A tyrosine on a strand near the C-terminus stands out at this site on a stress-response A/B barrel domain-containing protein from a Flavobacteriaceae bacterium. The binder is a 125-residue nanobody. All structures and binding effects here are computational predictions, with no experimental measurements behind them.

Target: MSEQKIRLKWDFRGPEAKQTAKHFLTHLIEFLHKENLSRYNKESFQGIEQASTNFYSVFLIIESKELTFFKEHLKPHRAFYEES

Starting nanobody: EVQLVESGGGLVQPGGSLRLSCAASGVTSGTYASGWFRQAPGKGREFVATHIRLSGRVRTNYADSVKGRFTISRDNAGNSVYLQMNSLRAEDTAVYYCLFIKILSGGEIDLNDYWGQGTQVTVSS

Numbering runs sequentially along each chain rather than by an antibody scheme, and every replacement is in the binder. The target's tyrosine, Y81, meets both CDR2 and CDR3. Binder G107 and I109 form backbone hydrogen bonds with target Y81 and A79, while framework residues rest against the target helix bearing K65 and T68. The starting design serves as the current lead until a variant surpasses it.

## Variant 1

Problem: What's the verdict on V58I/L111Y?

Solution: Very unfavourable, with much weaker predicted binding. Binder V58 in CDR2 has no lasting target contact, whereas L111 in CDR3 lies against target K71 and R78 and hydrogen-bonds to K71 through its backbone. A tyrosine may fit less well there, but the variant cannot be placed reliably, so its contacts are unknown.

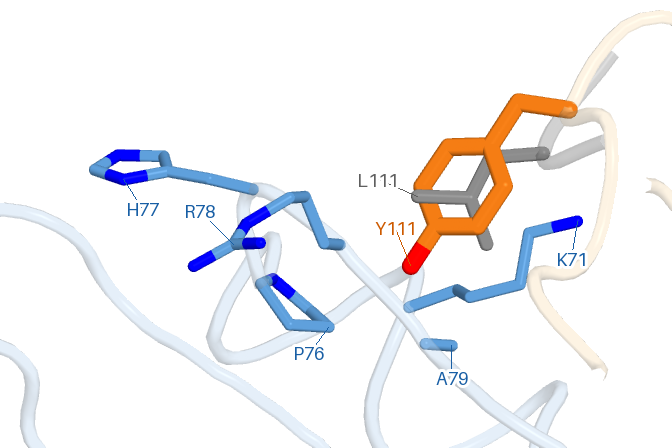
L111Y near target K71, R78 and A79, with the old side chain gray, the new one orange and target residues blue. Throughout, dashed lines are the polar contacts of just the one model drawn; the text counts only contacts that most of the models share.

## Variant 2

Problem: Does S55K weaken the interaction between binder and target?

Solution: No, the predicted interaction is essentially unaffected. Binder S55 in CDR2 hydrogen-bonds to target E83. Lysine offers a complementary charge but only grazes the glutamate, so any attraction may merely offset the lost bond. The serine stays.

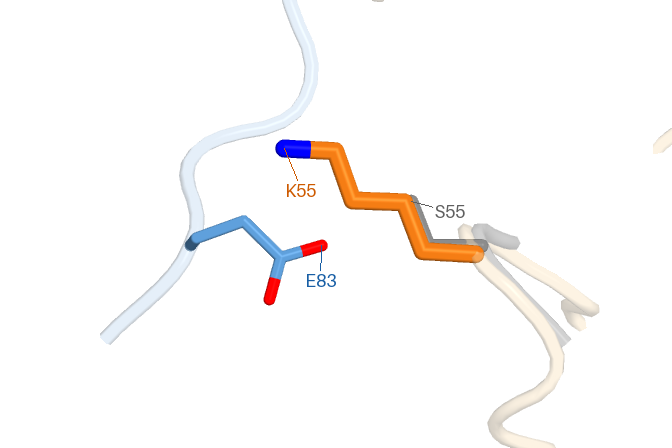
S55K beside target E83.

## Variant 3

Problem: How would L54Y/E108I change the interaction with the target?

Solution: It is predicted to weaken it. Binder L54 in CDR2 rests on target Y81, and E108 in CDR3 on target F80. An aromatic ring and a hydrophobic branch seem reasonable partners for these residues, yet no dependable complex emerges, leaving the loss unexplained.

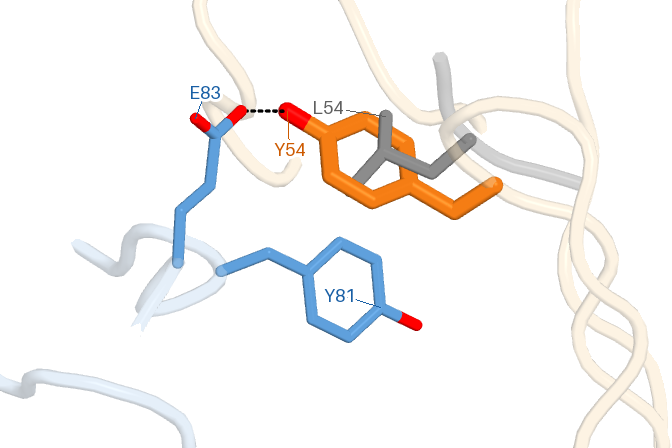
L54Y beside target Y81 and E83.

## Variant 4

Problem: Could you help me understand how A33V/I52L/L111Q affects recognition of the target?

Solution: Predicted recognition suffers badly. Binder A33 in CDR1 brushes target Y81, and I52 in CDR2 sits against it. Both replacements reshape the tyrosine's surroundings, while glutamine puts a polar group where leucine meets target K71 and R78. Any of these could matter, and the binding geometry is too uncertain to say which.

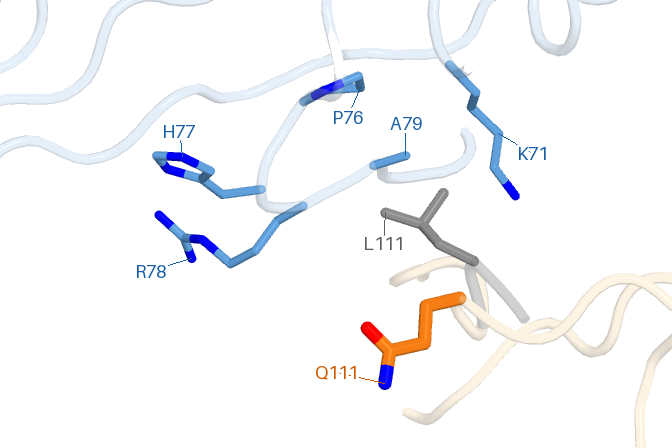
L111Q near target K71, R78 and A79.

## Variant 5

Problem: What's the verdict on I52V/V58I?

Solution: Neutral, with predicted binding about unchanged. The smaller valine at binder position 52 still reaches target Y81, and position 58 stays clear of the interface. Neither replacement is kept, but the tolerance of V58I here suggests that L111Y was the problem in variant 1.

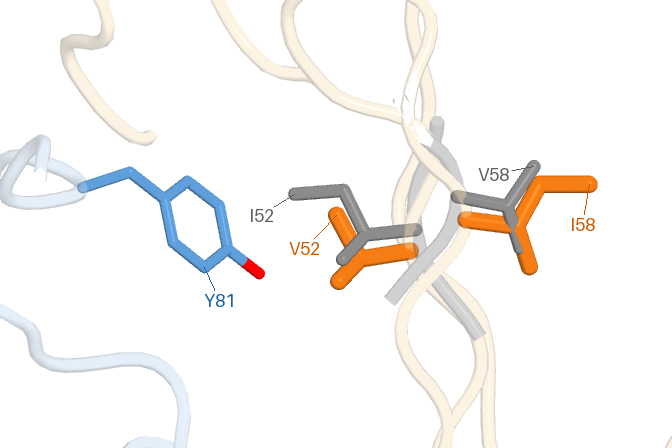
I52V/V58I shown with target Y81.

## Variant 6

Problem: Does R57K weaken the interaction?

Solution: No, it is essentially the same in the prediction. Binder R57 in CDR2 only skims target M1 and S84, at the ends of the chain. Lysine keeps the charge and makes no persistent contact, so those glancing touches probably contribute little. The starting design remains the current lead.

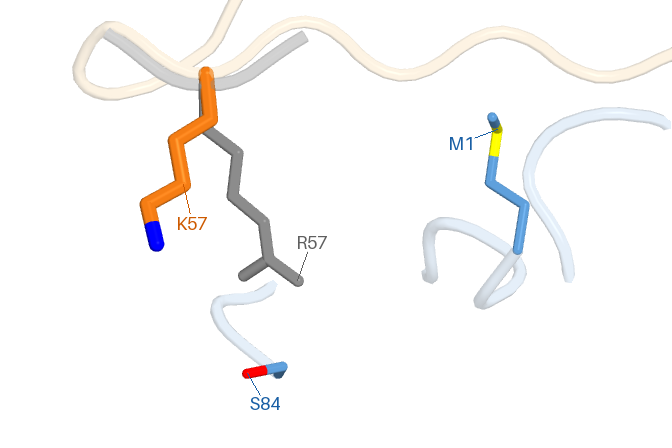
R57K near target M1 and S84.

## Variant 7

Problem: How would S55E/E108I change the interaction?

Solution: It would weaken it greatly, according to the prediction. Glutamate replaces the binder serine that hydrogen-bonds to target E83, plausibly setting like charges against each other. E108I again alters the side chain lying on target F80. Without a trustworthy model of the complex, repulsion remains a guess, and E108I is also suspect because it appears in variant 3.

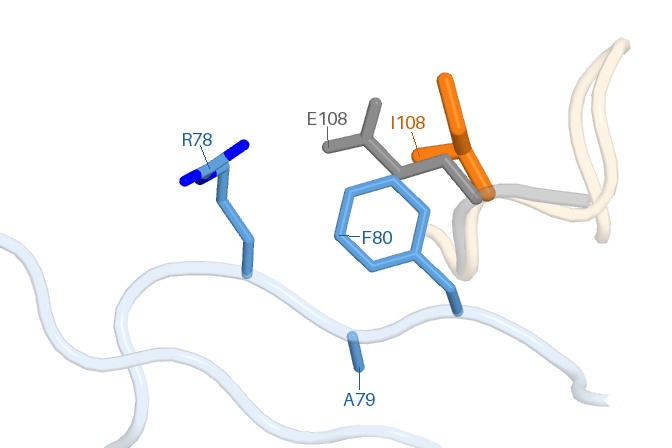
E108I beside target R78, A79 and F80.

## Variant 8

Problem: I wonder what I52T/R59K/I109V does to recognition of the target.

Solution: Recognition is predicted to suffer. Binder T52 still contacts target Y81, and K59 in CDR2 preserves the hydrogen bond to target Q4. The clearest difference is in CDR3, where valine keeps the backbone bond to target A79 but no longer reaches target I6 and L67. An underfilled hydrophobic patch is the likeliest cause, although I109V is not tested alone.

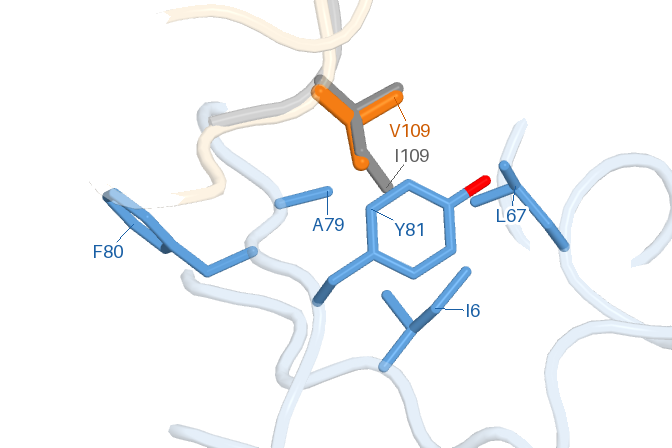
I109V among target I6, L67, A79, F80 and Y81.

## Variant 9

Problem: What's the verdict on I52P/I101V/L111K?

Solution: Strongly unfavourable, with far weaker computed binding and no reliable placement. Proline constrains the binder backbone next to target Y81, and valine shortens a CDR3 residue that only just reaches target L67. Lysine brings positive charge near target K71 and R78. Each is a plausible liability, and their effects cannot be separated.

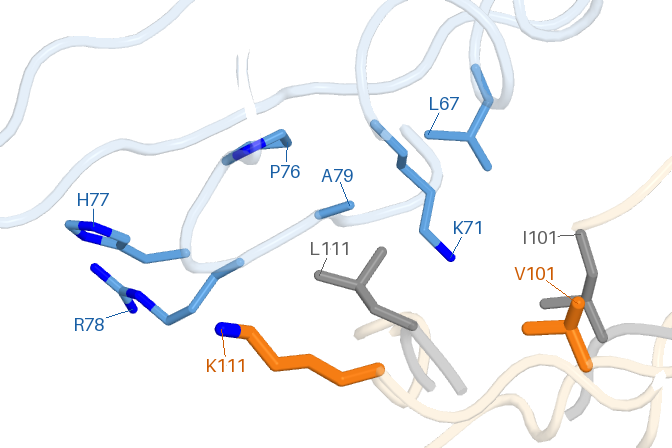
L111K/I101V near target L67, K71 and R78.

## Variant 10

Problem: Does L54F/E108R/D113Y weaken the interaction?

Solution: No, the predicted interaction tightens greatly, and this becomes the current lead. Binder F54 keeps the contact with target Y81 and extends to E83. Binder R108 lies along target R78 as well as F80. In CDR3, Y113 gives up the aspartate's salt bridge to target K71 and instead rests against T68 and K71. Binder I52 also gains contact with target Q4, and L111 with A79.

Broader surface contact seems to outweigh the lost charge pair, though no single replacement can take the credit.

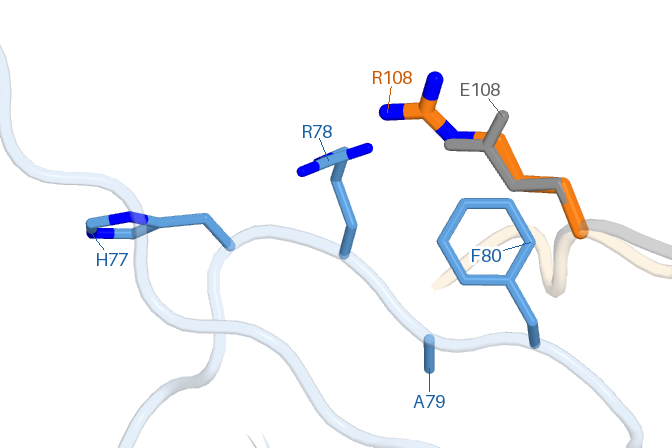
E108R beside target H77, R78, A79 and F80.

## Variant 11

Problem: How would I103F/L111G change the interaction?

Solution: It is expected to weaken it severely. In the current lead, binder I103 in CDR3 touches target Y81, and L111 covers target K71, P76, R78 and A79. Phenylalanine may crowd the tyrosine, while glycine removes a side chain and may loosen the loop. Both ideas are tentative, since the variant finds no convincing arrangement on the target.

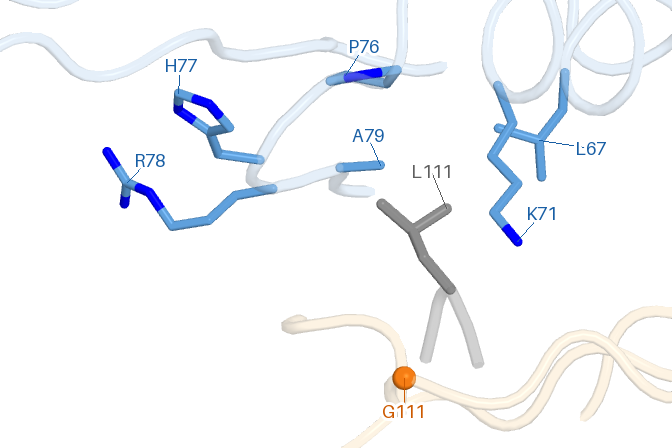
L111G near target K71, P76, R78 and A79, with the variant laid onto the earlier design's pose.

## Variant 12

Problem: Could you explain the effect of G107R/L111Y on recognition?

Solution: Modelled recognition suffers greatly. Binder R107 keeps the backbone bond to target Y81, adds further contact with it and forms a salt bridge with E83. However, binder F54 loses its contact with E83, and Y111 retains the backbone bond to target K71 but misses R78.

The contacts alone hardly explain so large a drop. The loop may need glycine's flexibility, or tyrosine may be a poor fit, as suspected in variant 1.

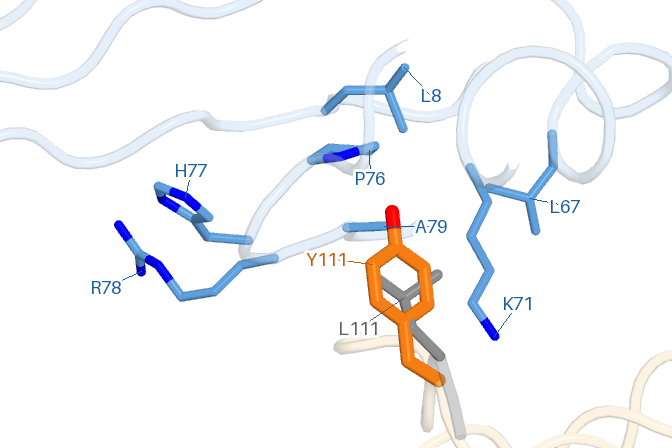
L111Y among target L67, K71, P76, R78 and A79.

## Variant 13

Problem: What's the verdict on Y113F?

Solution: Favourable: predicted binding improves, making this the current lead. Without the hydroxyl, the binder's ring still meets target T68 and K71 and now also reaches L67. Binder L111 loses some contact with target K71 and A79, yet the balance is positive. As the only replacement, Y113F earns the credit, probably because a wholly nonpolar ring settles better beside the leucine.

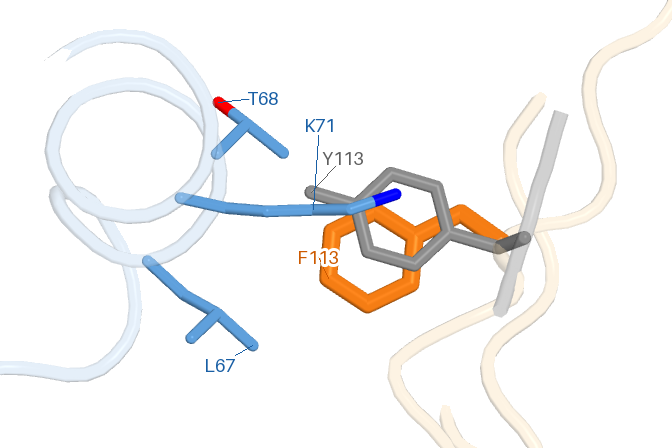
Y113F against target L67, T68 and K71.

## Variant 14

Problem: Does L99F/I109F weaken the interaction?

Solution: Yes, the prediction shows a large weakening. Binder position 99 in CDR3 loses its faint touch on target T68. F109 keeps the backbone bond to target A79 but loses F80. Although binder L111 regains contact with target K71, binder I103 leaves target Y81, and binder F113 and W115 both leave T68. These scattered losses suggest that the added bulk shifts how the nanobody sits.

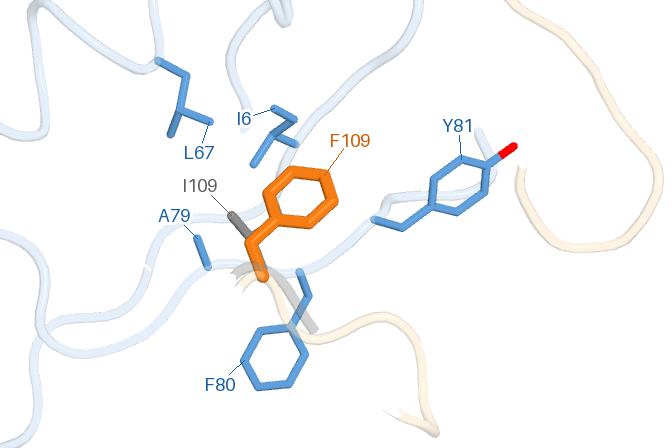
I109F among target I6, L67, A79, F80 and Y81.

## Variant 15

Problem: How would S55F/I109L change the interaction?

Solution: The model indicates that it would weaken it. Binder F55 cannot make serine's hydrogen bond and scarcely reaches target E83. L109 still meets target I6, L67, A79 and Y81 but, like phenylalanine, misses F80, hinting that isoleucine's shape matters as well as its size. Framework N61 also loses contact with target E3. Either replacement could be responsible.

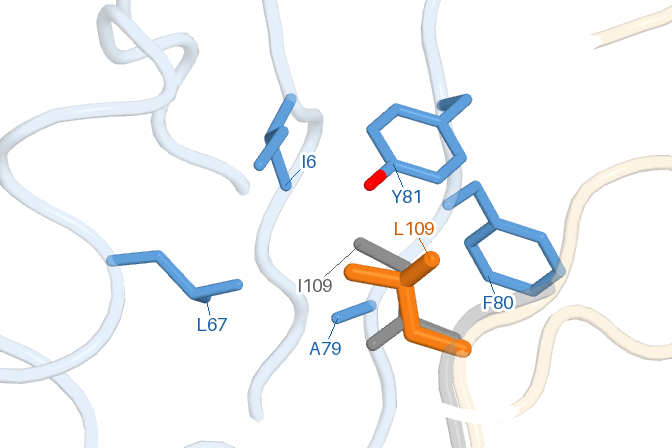
I109L among target I6, L67, A79, F80 and Y81.

## Variant 16

Problem: I wonder how A33D/S55R affects recognition of the target.

Solution: Predicted recognition improves, and the pair joins the current lead. Where alanine merely brushed target Y81, binder D33 presses against it and forms a hydrogen bond, presumably with the hydroxyl. Binder R55 turns the hydrogen bond to target E83 into a salt bridge, which lysine did not form in variant 2. Binder L111 also picks up contact with target P76 and A79. Both new side chains complement their partners, but their separate contributions are unknown.

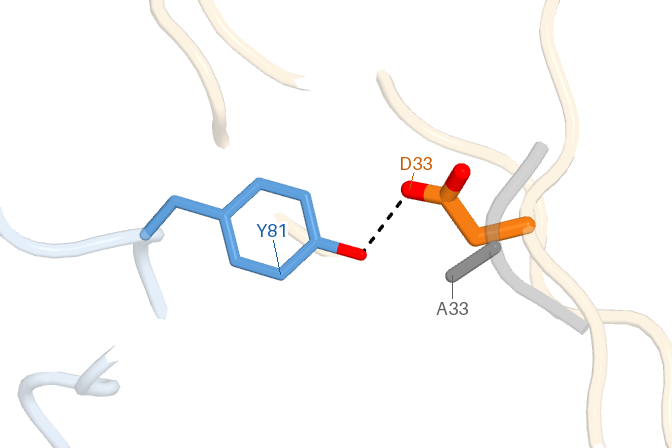
A33D beside target Y81.

## Variant 17

Problem: What's the verdict on L111R/F113L?

Solution: Unfavourable, with weaker predicted binding. Binder R111 keeps the backbone bond to target K71 but loses leucine's contacts with P76, R78 and A79, perhaps because its charge suits this basic region poorly. The smaller L113 touches target K71 but no longer L67 or T68, and binder I109 slips off target F80. Reduced hydrophobic coverage probably explains the decline, and neither replacement is kept.

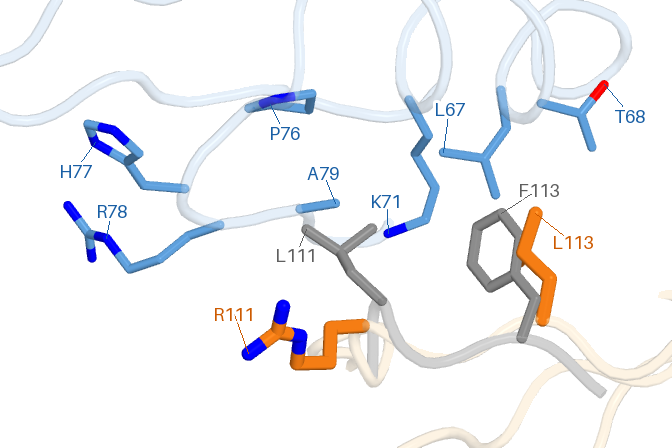
L111R/F113L near target L67, T68, K71, P76, R78 and A79.

## What the target asks of a binder

The best design is variant 16, which carries A33D/L54F/S55R/E108R/D113F relative to the start. Its modelled interface is confident, and its predicted binding is far better than the starting nanobody's.

Final sequence: EVQLVESGGGLVQPGGSLRLSCAASGVTSGTYDSGWFRQAPGKGREFVATHIRFRGRVRTNYADSVKGRFTISRDNAGNSVYLQMNSLRAEDTAVYYCLFIKILSGGRIDLNFYWGQGTQVTVSS

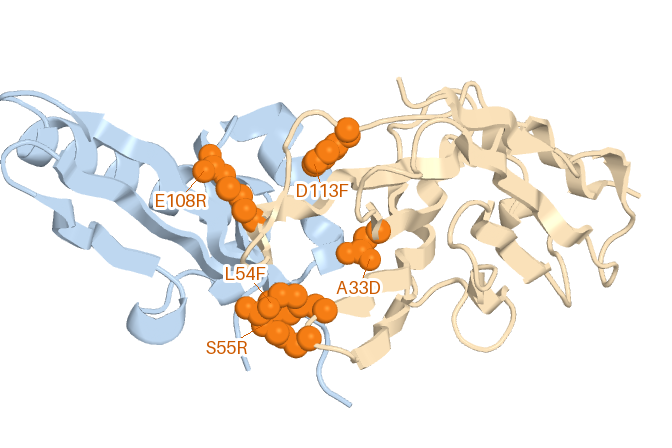
The whole final complex, with the target pale blue, the binder pale orange and side chains that differ from the start as orange spheres.

The predictions favor a CDR3 that pairs its backbone with target A79 and Y81 through binder I109 and G107. Isoleucine at 109 spans target I6, L67, A79, F80 and Y81 more fully than valine, leucine or phenylalanine. Leucine appears to suit binder position 111, beside target P76, R78 and A79. Every variant changing 109 or 111 fares worse, although each carries other replacements too.

Around target Y81, the favored arrangement combines hydrophobic binder residues at 52, 54 and 103 with a hydrogen-bonding aspartate at 33. Binder arginines serve at 55 for target E83, at 59 for Q4 and at 108 for R78 and F80. Against the target helix, phenylalanine at binder position 113 has the most direct support, alongside framework F37, F47 and W115. Binder positions 57 and 58 seem tolerant of conservative changes.

The predictions argue against resizing or reshaping binder I109, putting polar, charged or aromatic side chains or glycine at 111, and placing negative charge opposite target E83. They also caution against choosing by salt bridges alone: one variant gains a bridge and declines sharply, while the largest predicted advance gives one up and covers more of the target.